The target is a DUF6966 domain-containing protein from Alteromonadales.

Target sequence: MFDDMLSEMIELLKKSGNEHWTNWFQIAYDFNQSGKASESYRKVLGAYGGMGSFNDVFWNLPETEFARLEYLKGEIWNYAKANV

Starting antibody Fv, numbered sequentially along each chain: VH: DVQLQESGPSLVKPSQTLSLTCSVTGDSKSGNSWSWIRKFPGNRLEYMGYVFKSGYTNYNPSLKSRISITRDTSKNQYYLDLNSVTTEDTATYYCANYNLEYWGQGTLVTVSA VL: DIVLTQSPATLSVTPGNSVSLSCRASQSVGKHLHWYQQKSHESPRLLIKFASKRVSGIPSRFSGSGSGTDFTLSINSVETEDFGMYFCQQSYDDHDTFGGGTKLEIK

Predicted starting complex, target first:
Amino acid sequence: MFDDMLSEMIELLKKSGNEHWTNWFQIAYDFNQSGKASESYRKVLGAYGGMGSFNDVFWNLPETEFARLEYLKGEIWNYAKANV
Amino acid sequence: DVQLQESGPSLVKPSQTLSLTCSVTGDSKSGNSWSWIRKFPGNRLEYMGYVFKSGYTNYNPSLKSRISITRDTSKNQYYLDLNSVTTEDTATYYCANYNLEYWGQGTLVTVSA
Amino acid sequence: DIVLTQSPATLSVTPGNSVSLSCRASQSVGKHLHWYQQKSHESPRLLIKFASKRVSGIPSRFSGSGSGTDFTLSINSVETEDFGMYFCQQSYDDHDTFGGGTKLEIK
Repeated sequence: MFDDMLSEMIELLKKSGNEHWTNWFQIAYDFNQSGKASESYRKVLGAYGGMGSFNDVFWNLPETEFARLEYLKGEIWNYAKANV
Repeated sequence: DVQLQESGPSLVKPSQTLSLTCSVTGDSKSGNSWSWIRKFPGNRLEYMGYVFKSGYTNYNPSLKSRISITRDTSKNQYYLDLNSVTTEDTATYYCANYNLEYWGQGTLVTVSA
Repeated sequence: DIVLTQSPATLSVTPGNSVSLSCRASQSVGKHLHWYQQKSHESPRLLIKFASKRVSGIPSRFSGSGSGTDFTLSINSVETEDFGMYFCQQSYDDHDTFGGGTKLEIK
């Protein structure tokens, strides 16, 4: 569930060409796959705060994929926040 | 590395449903999203659509009334169903990951009476 | 749909020489253009993503350039294993499209 959402968002980030956030969430995914769930949740949550955060980015994606990425962004945050 | 293999019938009659399977093996570090693409005689490529492991789909508008892409996550298999085929659906069908980095070998499907 | 027009349709070259393949989009696709190679009886192979970013494992003789509507794939010092079809693909809008291809063949 969480790992699937994270993987899907990473694929959309790759299509957008945003290397910074692609790499950020790849690290979170790698933590999750290594059984380090708390580290994964904390890495995810670290993206959503401060100036220039993940929340402030405009994605170079077609409208449908842009909407899908925004949906996953919210769901991933909710899950990480609830389980950290 | 991820490996993709298409399978299914090589001959389908007009008006029937074309059904293909994509079997996925290996490391999934490229994500959980899979696409179908077809190559017509004459080398024209057409993107058909994709499915995420979650079941989320997006289809080529020209196919949306006929196409279904589904998955069985327990088997790491992804399926293409194309309804009401005609001879114009004769093509080599490929599965690939969402970002089209890894492609299957391709399978030729001929639609003929 | 965004139409990608590739030229020339066929390009004959002697190994060791350099070539450039053209892809023109019917409207701007920014940098969201990608290049594939497909040899006979093989599946497509991604070479260049986002106009100019060579994929890991692709020889350095392959390079890409352009943005907007005009894109070029360059192959410096063509080798015999380079012969085959080359396709461009755009990922700018909701409906990905491919160019019609350029066949690279031995002169």

All structures and changes in binding described here are computed predictions rather than measurements.

## Candidate 1: VH 58 and 98

Two VH edits, N to D at position 58 and Y to Q at position 98, are predicted to leave the starting design less able to bind. VH Y98 lies against target E11, L12 and K15 and hydrogen-bonds to E65, while VH N58 grazes target T64 and E65. The candidate has no reliable pose, so losing the ring and placing an acid near target E65 are only possible causes. The starting design remains the reference.

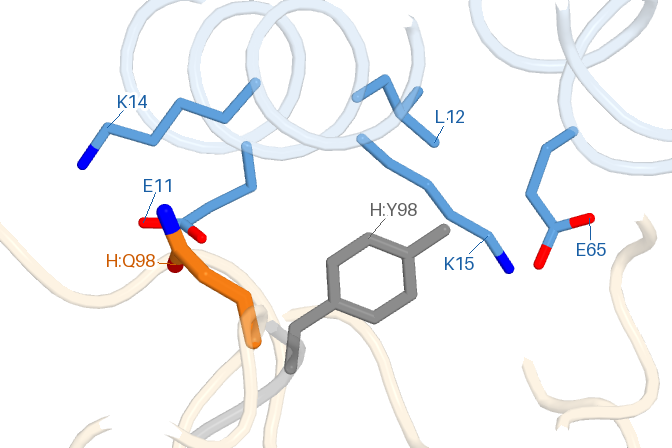
VH Y to Q at position 98, overlaid on the reference pose, with the old side chain gray, the new one orange and target E11, L12, K15 and E65 blue. Each close-up shows one of several predicted models, with close polar atoms joined by dashes; the description keeps to bonds found in a majority of the models.

## Candidate 2: VH 50

The modeled edit is Y to L at VH position 50, and it appears to impair binding. VH Y50 donates a hydrogen bond to target E65, which leucine cannot do. That loss is a plausible cause, though the candidate cannot be placed with confidence. The edit is dropped.

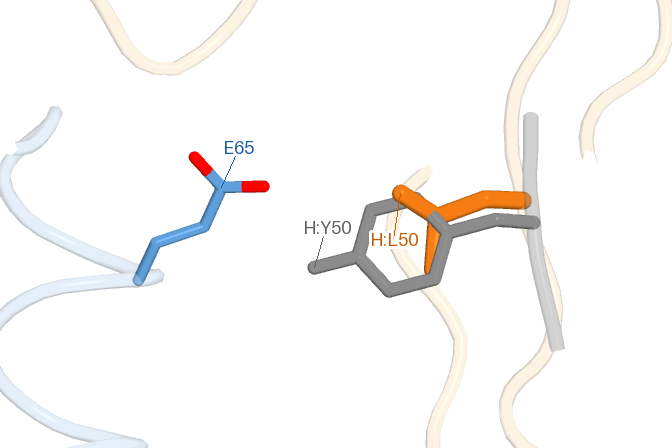
VH Y to L at position 50, beside target E65.

## Candidate 3: VH 31 and 56

When G to M at position 31 and Y to N at position 56 enter VH, predicted binding declines. VH G31 just reaches target E11, and VH Y56 rests against target R68. Methionine may crowd the helix, or asparagine may cover the arginine poorly, but the new pose is too uncertain to tell. Neither edit is kept.

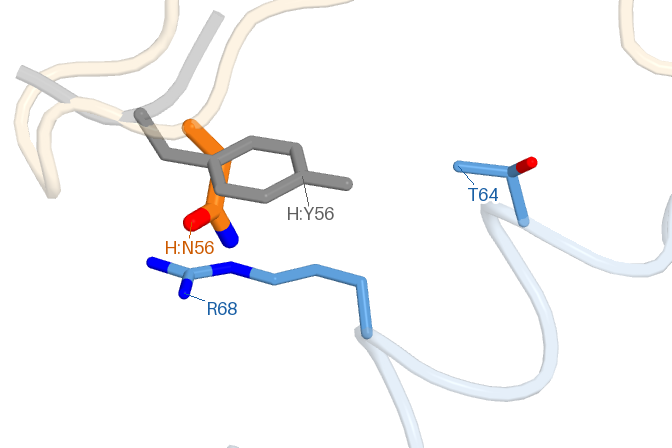
VH Y to N at position 56, overlaid on the reference pose near target T64 and R68.

## Candidate 4: VH 32 and 97

Given N to S at position 32 and N to Y at position 97, both in VH, the candidate is expected to fall short of the reference in binding. VH N32 skims target D4 and S7, and VH N97 has no stable target contact. With no dependable new pose, the contacts leave the decline unexplained. The reference stands.

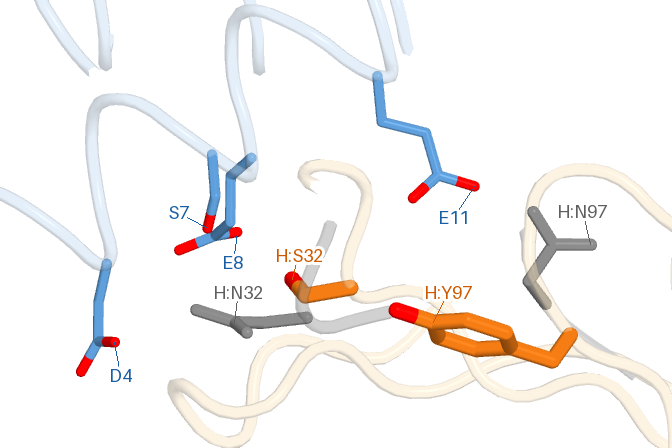
VH N to S at position 32 and N to Y at position 97, with target D4, S7, E8 and E11.

## Candidate 5: VH 29 and 99

The VH edits K to R at position 29 and N to L at position 99 are predicted to make the antibody better able to bind. VH R29 forms a salt bridge with target D30, where lysine had no lasting contact. VH L99 gives up asparagine's hydrogen bonds to target E11 and settles against K14 and K15, whose long hydrocarbon stems probably suit leucine. Nearby, VH S33 gains a hydrogen bond to target E11, and VH Y98 loses its packing with target L12. Either edit could account for the gain, and both enter the reference.

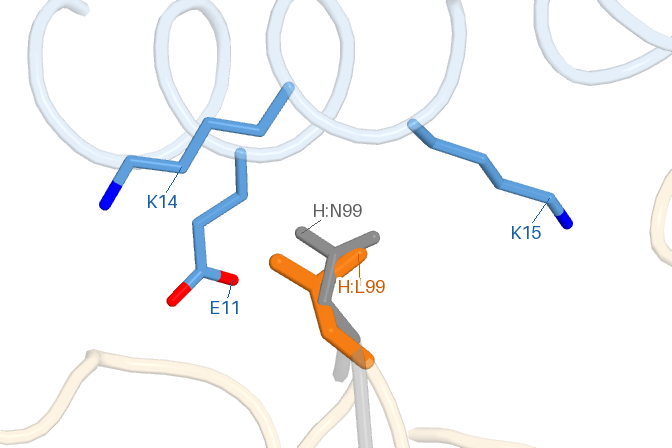
VH N to L at position 99, with target E11, K14 and K15.

## Candidate 6: VH 30 and 32

Modeled together, S to G at VH position 30 and N to S at VH position 32 appear to enhance binding. VH G30 brushes target S7, E11 and Y29, where serine had no consistent contact. VH S32 keeps the hydrogen bonds that asparagine makes in the current reference, one to target S7 and one from its backbone to target E11. The contacts explain little, though smaller residues may let the loop sit more comfortably. Both edits carry forward.

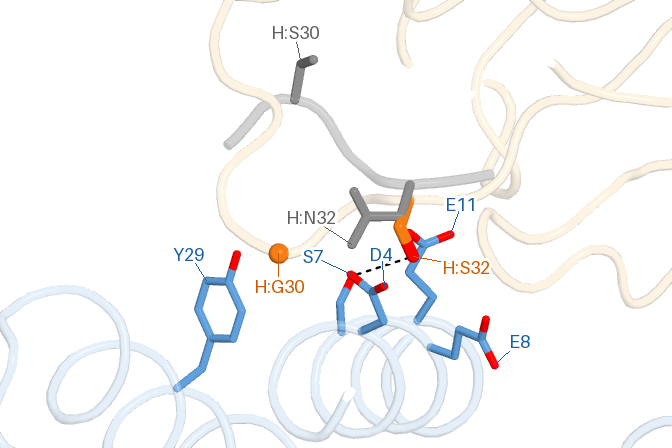
VH S to G at position 30 and N to S at position 32, near target S7, E11 and Y29.

## Candidate 7: VH 54 and VL 30

When S to T at VH position 54 and G to N at VL position 30 are introduced, predicted binding holds steady. VH T54 adds packing against target D4 and E8 and keeps one hydrogen bond to E8, but loses serine's backbone bond to that residue and its bond to target R68. VL N30 comes just within reach of target N60, and VH F52 gains contact with target E11. Gains and losses may cancel, and neither edit is retained.

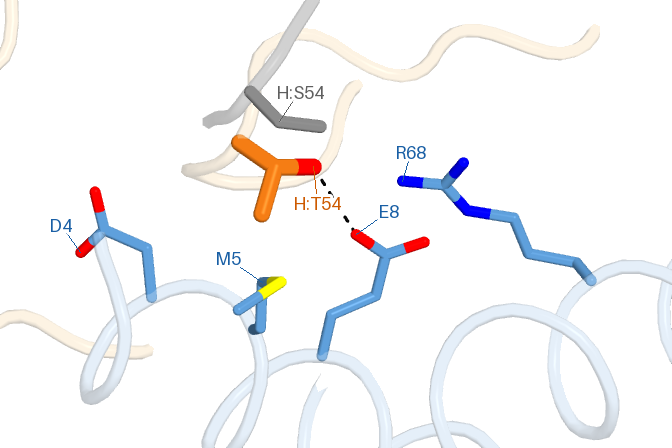
VH S to T at position 54, among target D4, M5, E8 and R68.

## Candidate 8: VH 33 and VL 32

With S to G at VH position 33 and H to N at VL position 32, the candidate is expected to far surpass the reference in binding. VH G33 loses serine's side-chain hydrogen bond to target E11 but keeps the backbone one. VL N32 hydrogen-bonds to the side chain of target N60, replacing histidine's packing and its bond to that residue's backbone. VH S32 trades its bond to target S7 for packing against S7 and E11, and VH K53 loses its salt bridge and packing with target D4. A closer fit around target E11 or a better polar match at target N60 could explain the gain. Both edits join the reference.

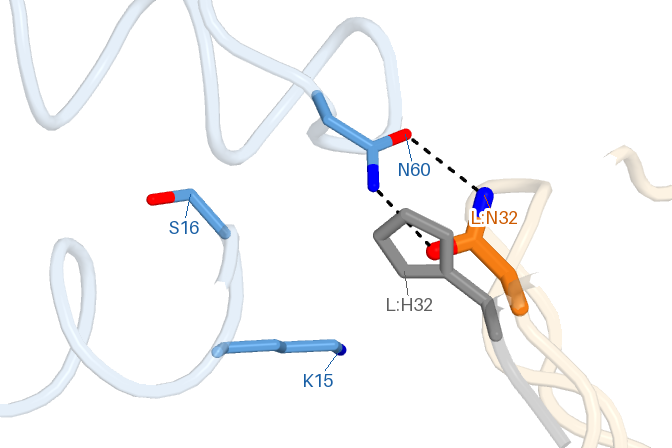
VL H to N at position 32, with target K15, S16 and N60.

## Candidate 9: VH 33

The G to W edit at VH position 33 is predicted to leave the antibody far less able to bind. VH G33 approaches target E11 closely enough to bond through its backbone. The tryptophan candidate yields no trustworthy pose, plausibly because there is no room for an indole ring. Glycine stays.

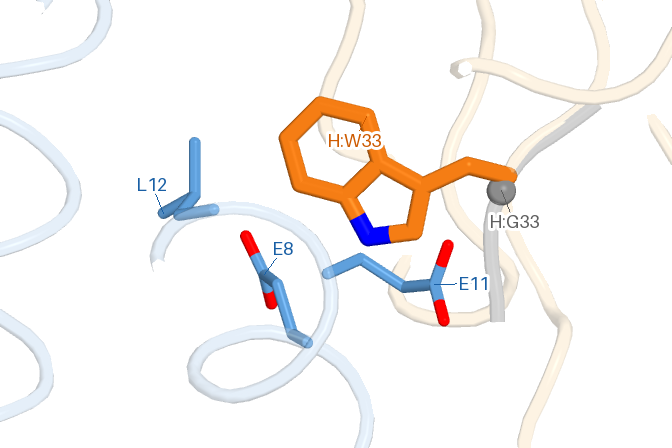
VH G to W at position 33, near target E8, E11 and L12.

## Candidate 10: VH 29 and 58

Here the model carries R to K at VH position 29 and N to L at VH position 58, and binding appears essentially unaffected. VH R29 only grazes target Y29 in this reference, so lysine gives up little. VH L58 turns a faint contact with target T64 into packing against T64 and E65. Shifts elsewhere, including lost contact between VH F52 and target L12, may offset this. The reference is unchanged.

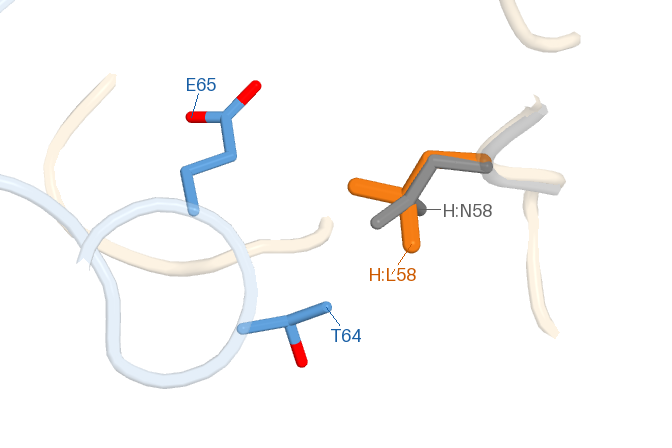
VH N to L at position 58, beside target T64 and E65.

## Candidate 11: VH 56

When Y to W at VH position 56 is introduced, computed binding stays about level. VH W56 covers target R68 as tyrosine does and also reaches target T64, while VH R29 regains its salt bridge with target D30. Either ring seems adequate against the arginine, and tyrosine remains.

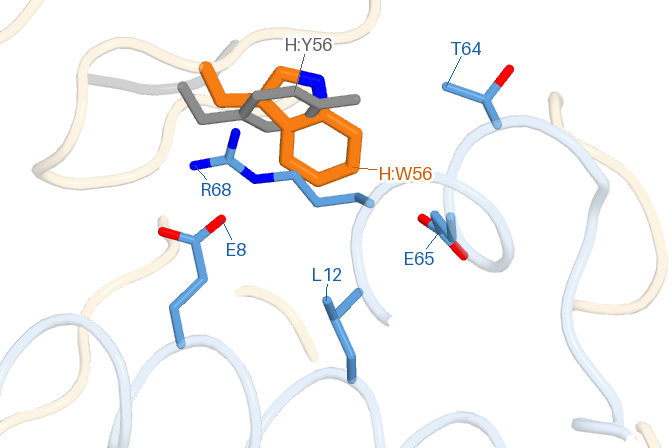
VH Y to W at position 56, with target T64, E65 and R68.

## Candidate 12: VH 56 and 99

Given Y to L at position 56 and L to F at position 99 in VH, binding is expected to fall far short of the reference. VH L56 still meets target R68, but without an aromatic face. VH F99 keeps contact with target K15 and loses K14. Packing also disappears between VH F52 and target L12, and between VL D94 and target T64. A poorer shape match at either edited site could be responsible, and both edits are discarded.

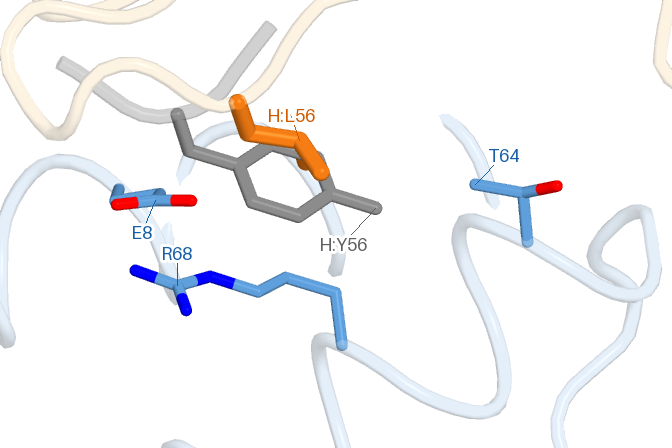
VH Y to L at position 56, near target E8, T64 and R68.

## Candidate 13: VH 99 and VL 93

The candidate with L to D at VH position 99 and D to S at VL position 93 is predicted to be far less able to bind. VH D99 hardly reaches target K14, whereas leucine lies against both K14 and K15. VL position 93 skims target P62 before and after, and VH S54 loses its bond to target R68. Lost nonpolar packing seems the likeliest cause, since the aspartate forms no compensating salt bridge with the lysines. Neither edit is kept.

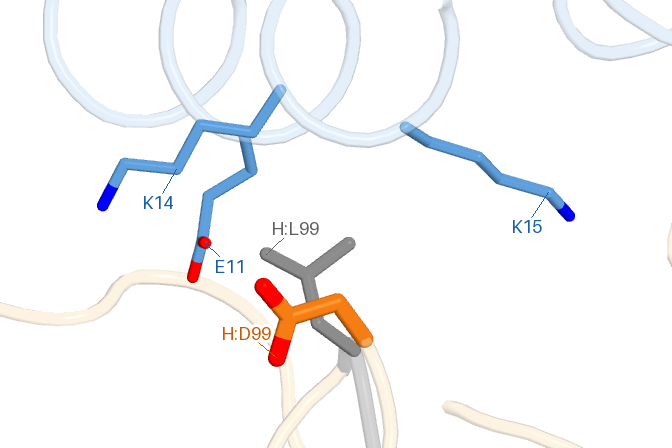
VH L to D at position 99, with target E11, K14 and K15.

## Candidate 14: VH 32 and 99

The modeled VH edits, S to W at position 32 and L to Q at position 99, appear to impair binding severely. VH W32 extends to target I10 and Y29 but leaves E8. VH Q99 hydrogen-bonds to target E11 and touches K14, giving up K15. The bonds from VH G33 to target E11 and from VH S54 to target R68 vanish. Added bulk may displace the loop, or glutamine may replace leucine poorly. The reference stands.

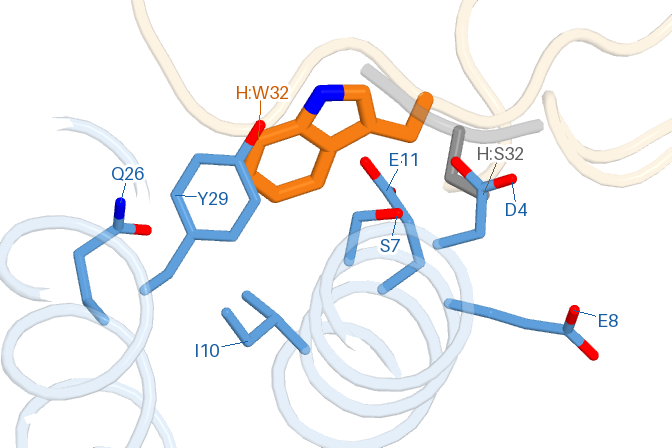
VH S to W at position 32, among target S7, I10, E11 and Y29.

## Candidate 15: VH 54

When S to T at VH position 54 is introduced alone, predicted binding improves. VH T54 keeps serine's hydrogen bonds to target E8 and R68 and adds packing against D4, M5 and E8, although VH F52 loses contact with target L12. The extra methyl group probably improves the fit. In candidate 7, with a different reference and a second edit, the bond to target R68 is lost, which may explain the level result there. Threonine carries forward.

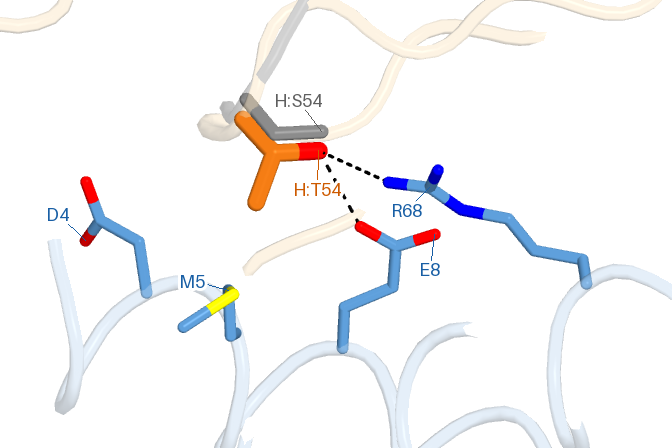
VH S to T at position 54, with target D4, M5, E8 and R68.

## Candidate 16: VH 98 and VL 92

With Y to F at both VH position 98 and VL position 92, the candidate is expected to roughly equal the reference in binding. VH F98 loses the hydrogen bond to target E65 but still lies against E11, L12 and K15, suggesting that the ring matters more than the hydroxyl. Either residue at VL position 92 only brushes target P62. Both tyrosines stay.

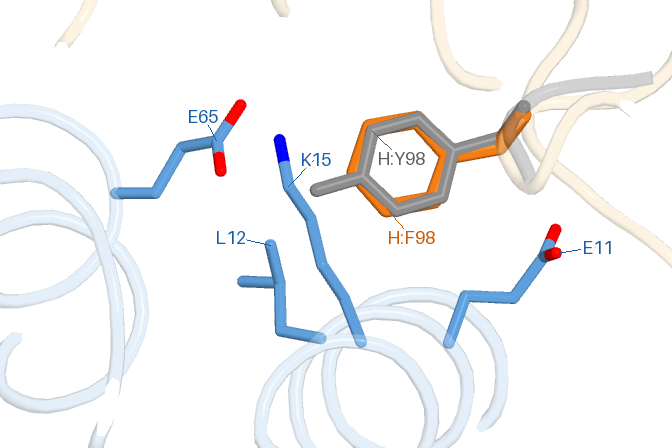
VH Y to F at position 98, with target E11, L12, K15 and E65.

## Candidate 17: VH 32

The S to Y edit at VH position 32 is predicted to leave the antibody less able to bind. VH Y32 rests against target S7, E11 and Y29 but loses both of serine's hydrogen bonds to E11. VH G33 also loses its bond to target E11, and VH T54 loses its contacts with target M5 and R68. As with tryptophan, a large ring seems to disturb neighboring hydrogen bonds. Serine stays.

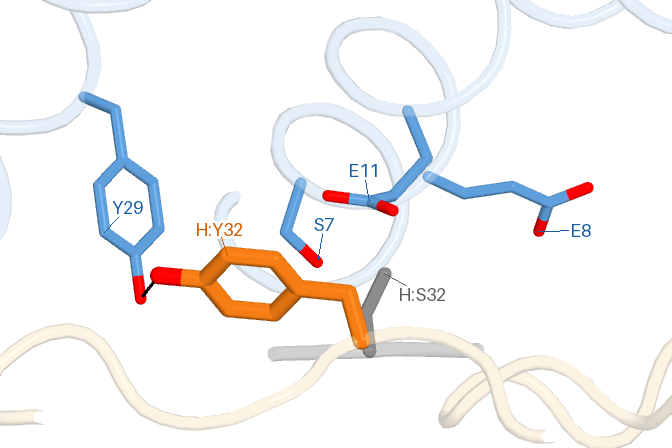
VH S to Y at position 32, near target S7, E8, E11 and Y29.

## Candidate 18: VL 91 and 93

Modeled in VL, S to P at position 91 and D to S at position 93 appear to leave binding about the same. VL P91 sits against target K15, which serine only grazes, and VL position 93 remains at the fringe of target P62. This tolerance suggests that the decline in candidate 13 comes mainly from VH D99. Neither edit is adopted.

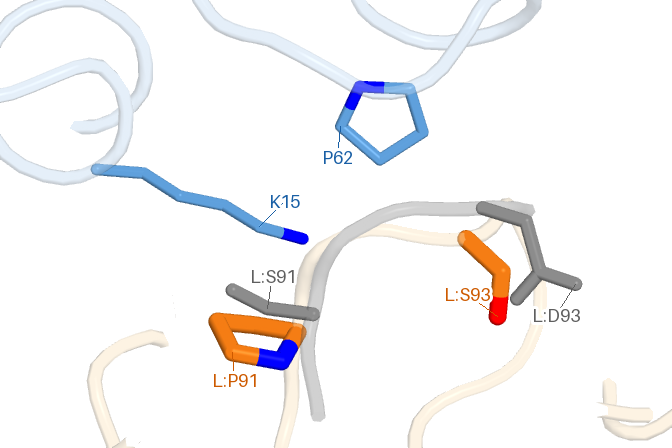
VL S to P at position 91 and D to S at position 93, with target K15 and P62.

## Final design

Candidate 15 is the best overall and is predicted to bind far better than the starting design. It carries VH R29, G30, S32, G33, T54 and L99, together with VL N32.

Final sequences: VH: DVQLQESGPSLVKPSQTLSLTCSVTGDSRGGSGWSWIRKFPGNRLEYMGYVFKTGYTNYNPSLKSRISITRDTSKNQYYLDLNSVTTEDTATYYCANYLLEYWGQGTLVTVSA VL: DIVLTQSPATLSVTPGNSVSLSCRASQSVGKNLHWYQQKSHESPRLLIKFASKRVSGIPSRFSGSGSGTDFTLSINSVETEDFGMYFCQQSYDDHDTFGGGTKLEIK

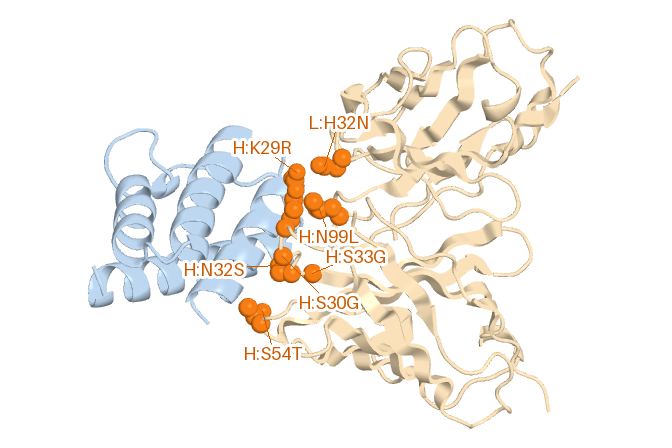
The whole final complex, with the target pale blue, the binder pale orange and side chains that differ from the start as orange spheres.

## What the predictions favor

Along the target's first helix, the predictions favor small residues at VH positions 32 and 33, whose backbones hydrogen-bond to target E11. VH F52 supplies a ring against target E8 and E11, and threonine suits VH position 54 when it combines packing with bonds to target E8 and R68. An aromatic ring at VH position 98 covers target E11, L12 and K15, while leucine at VH position 99 spans target K14 and K15.

Across target N60 to R68, the favored design has VH Y50 bonding to target E65, an aromatic residue at VH position 56 against target R68, and VL N32 bonding to target N60. VL D94 bonds to target E63 and T64, and VL F50 meets target G17, though neither is tested by an edit.

The predictions argue against large rings at VH positions 32 and 33 and leucine at VH position 50. On the weaker evidence of paired edits, they also disfavor removing the ring at VH position 56 or 98, and replacing VH L99 with a charged, polar or aromatic side chain.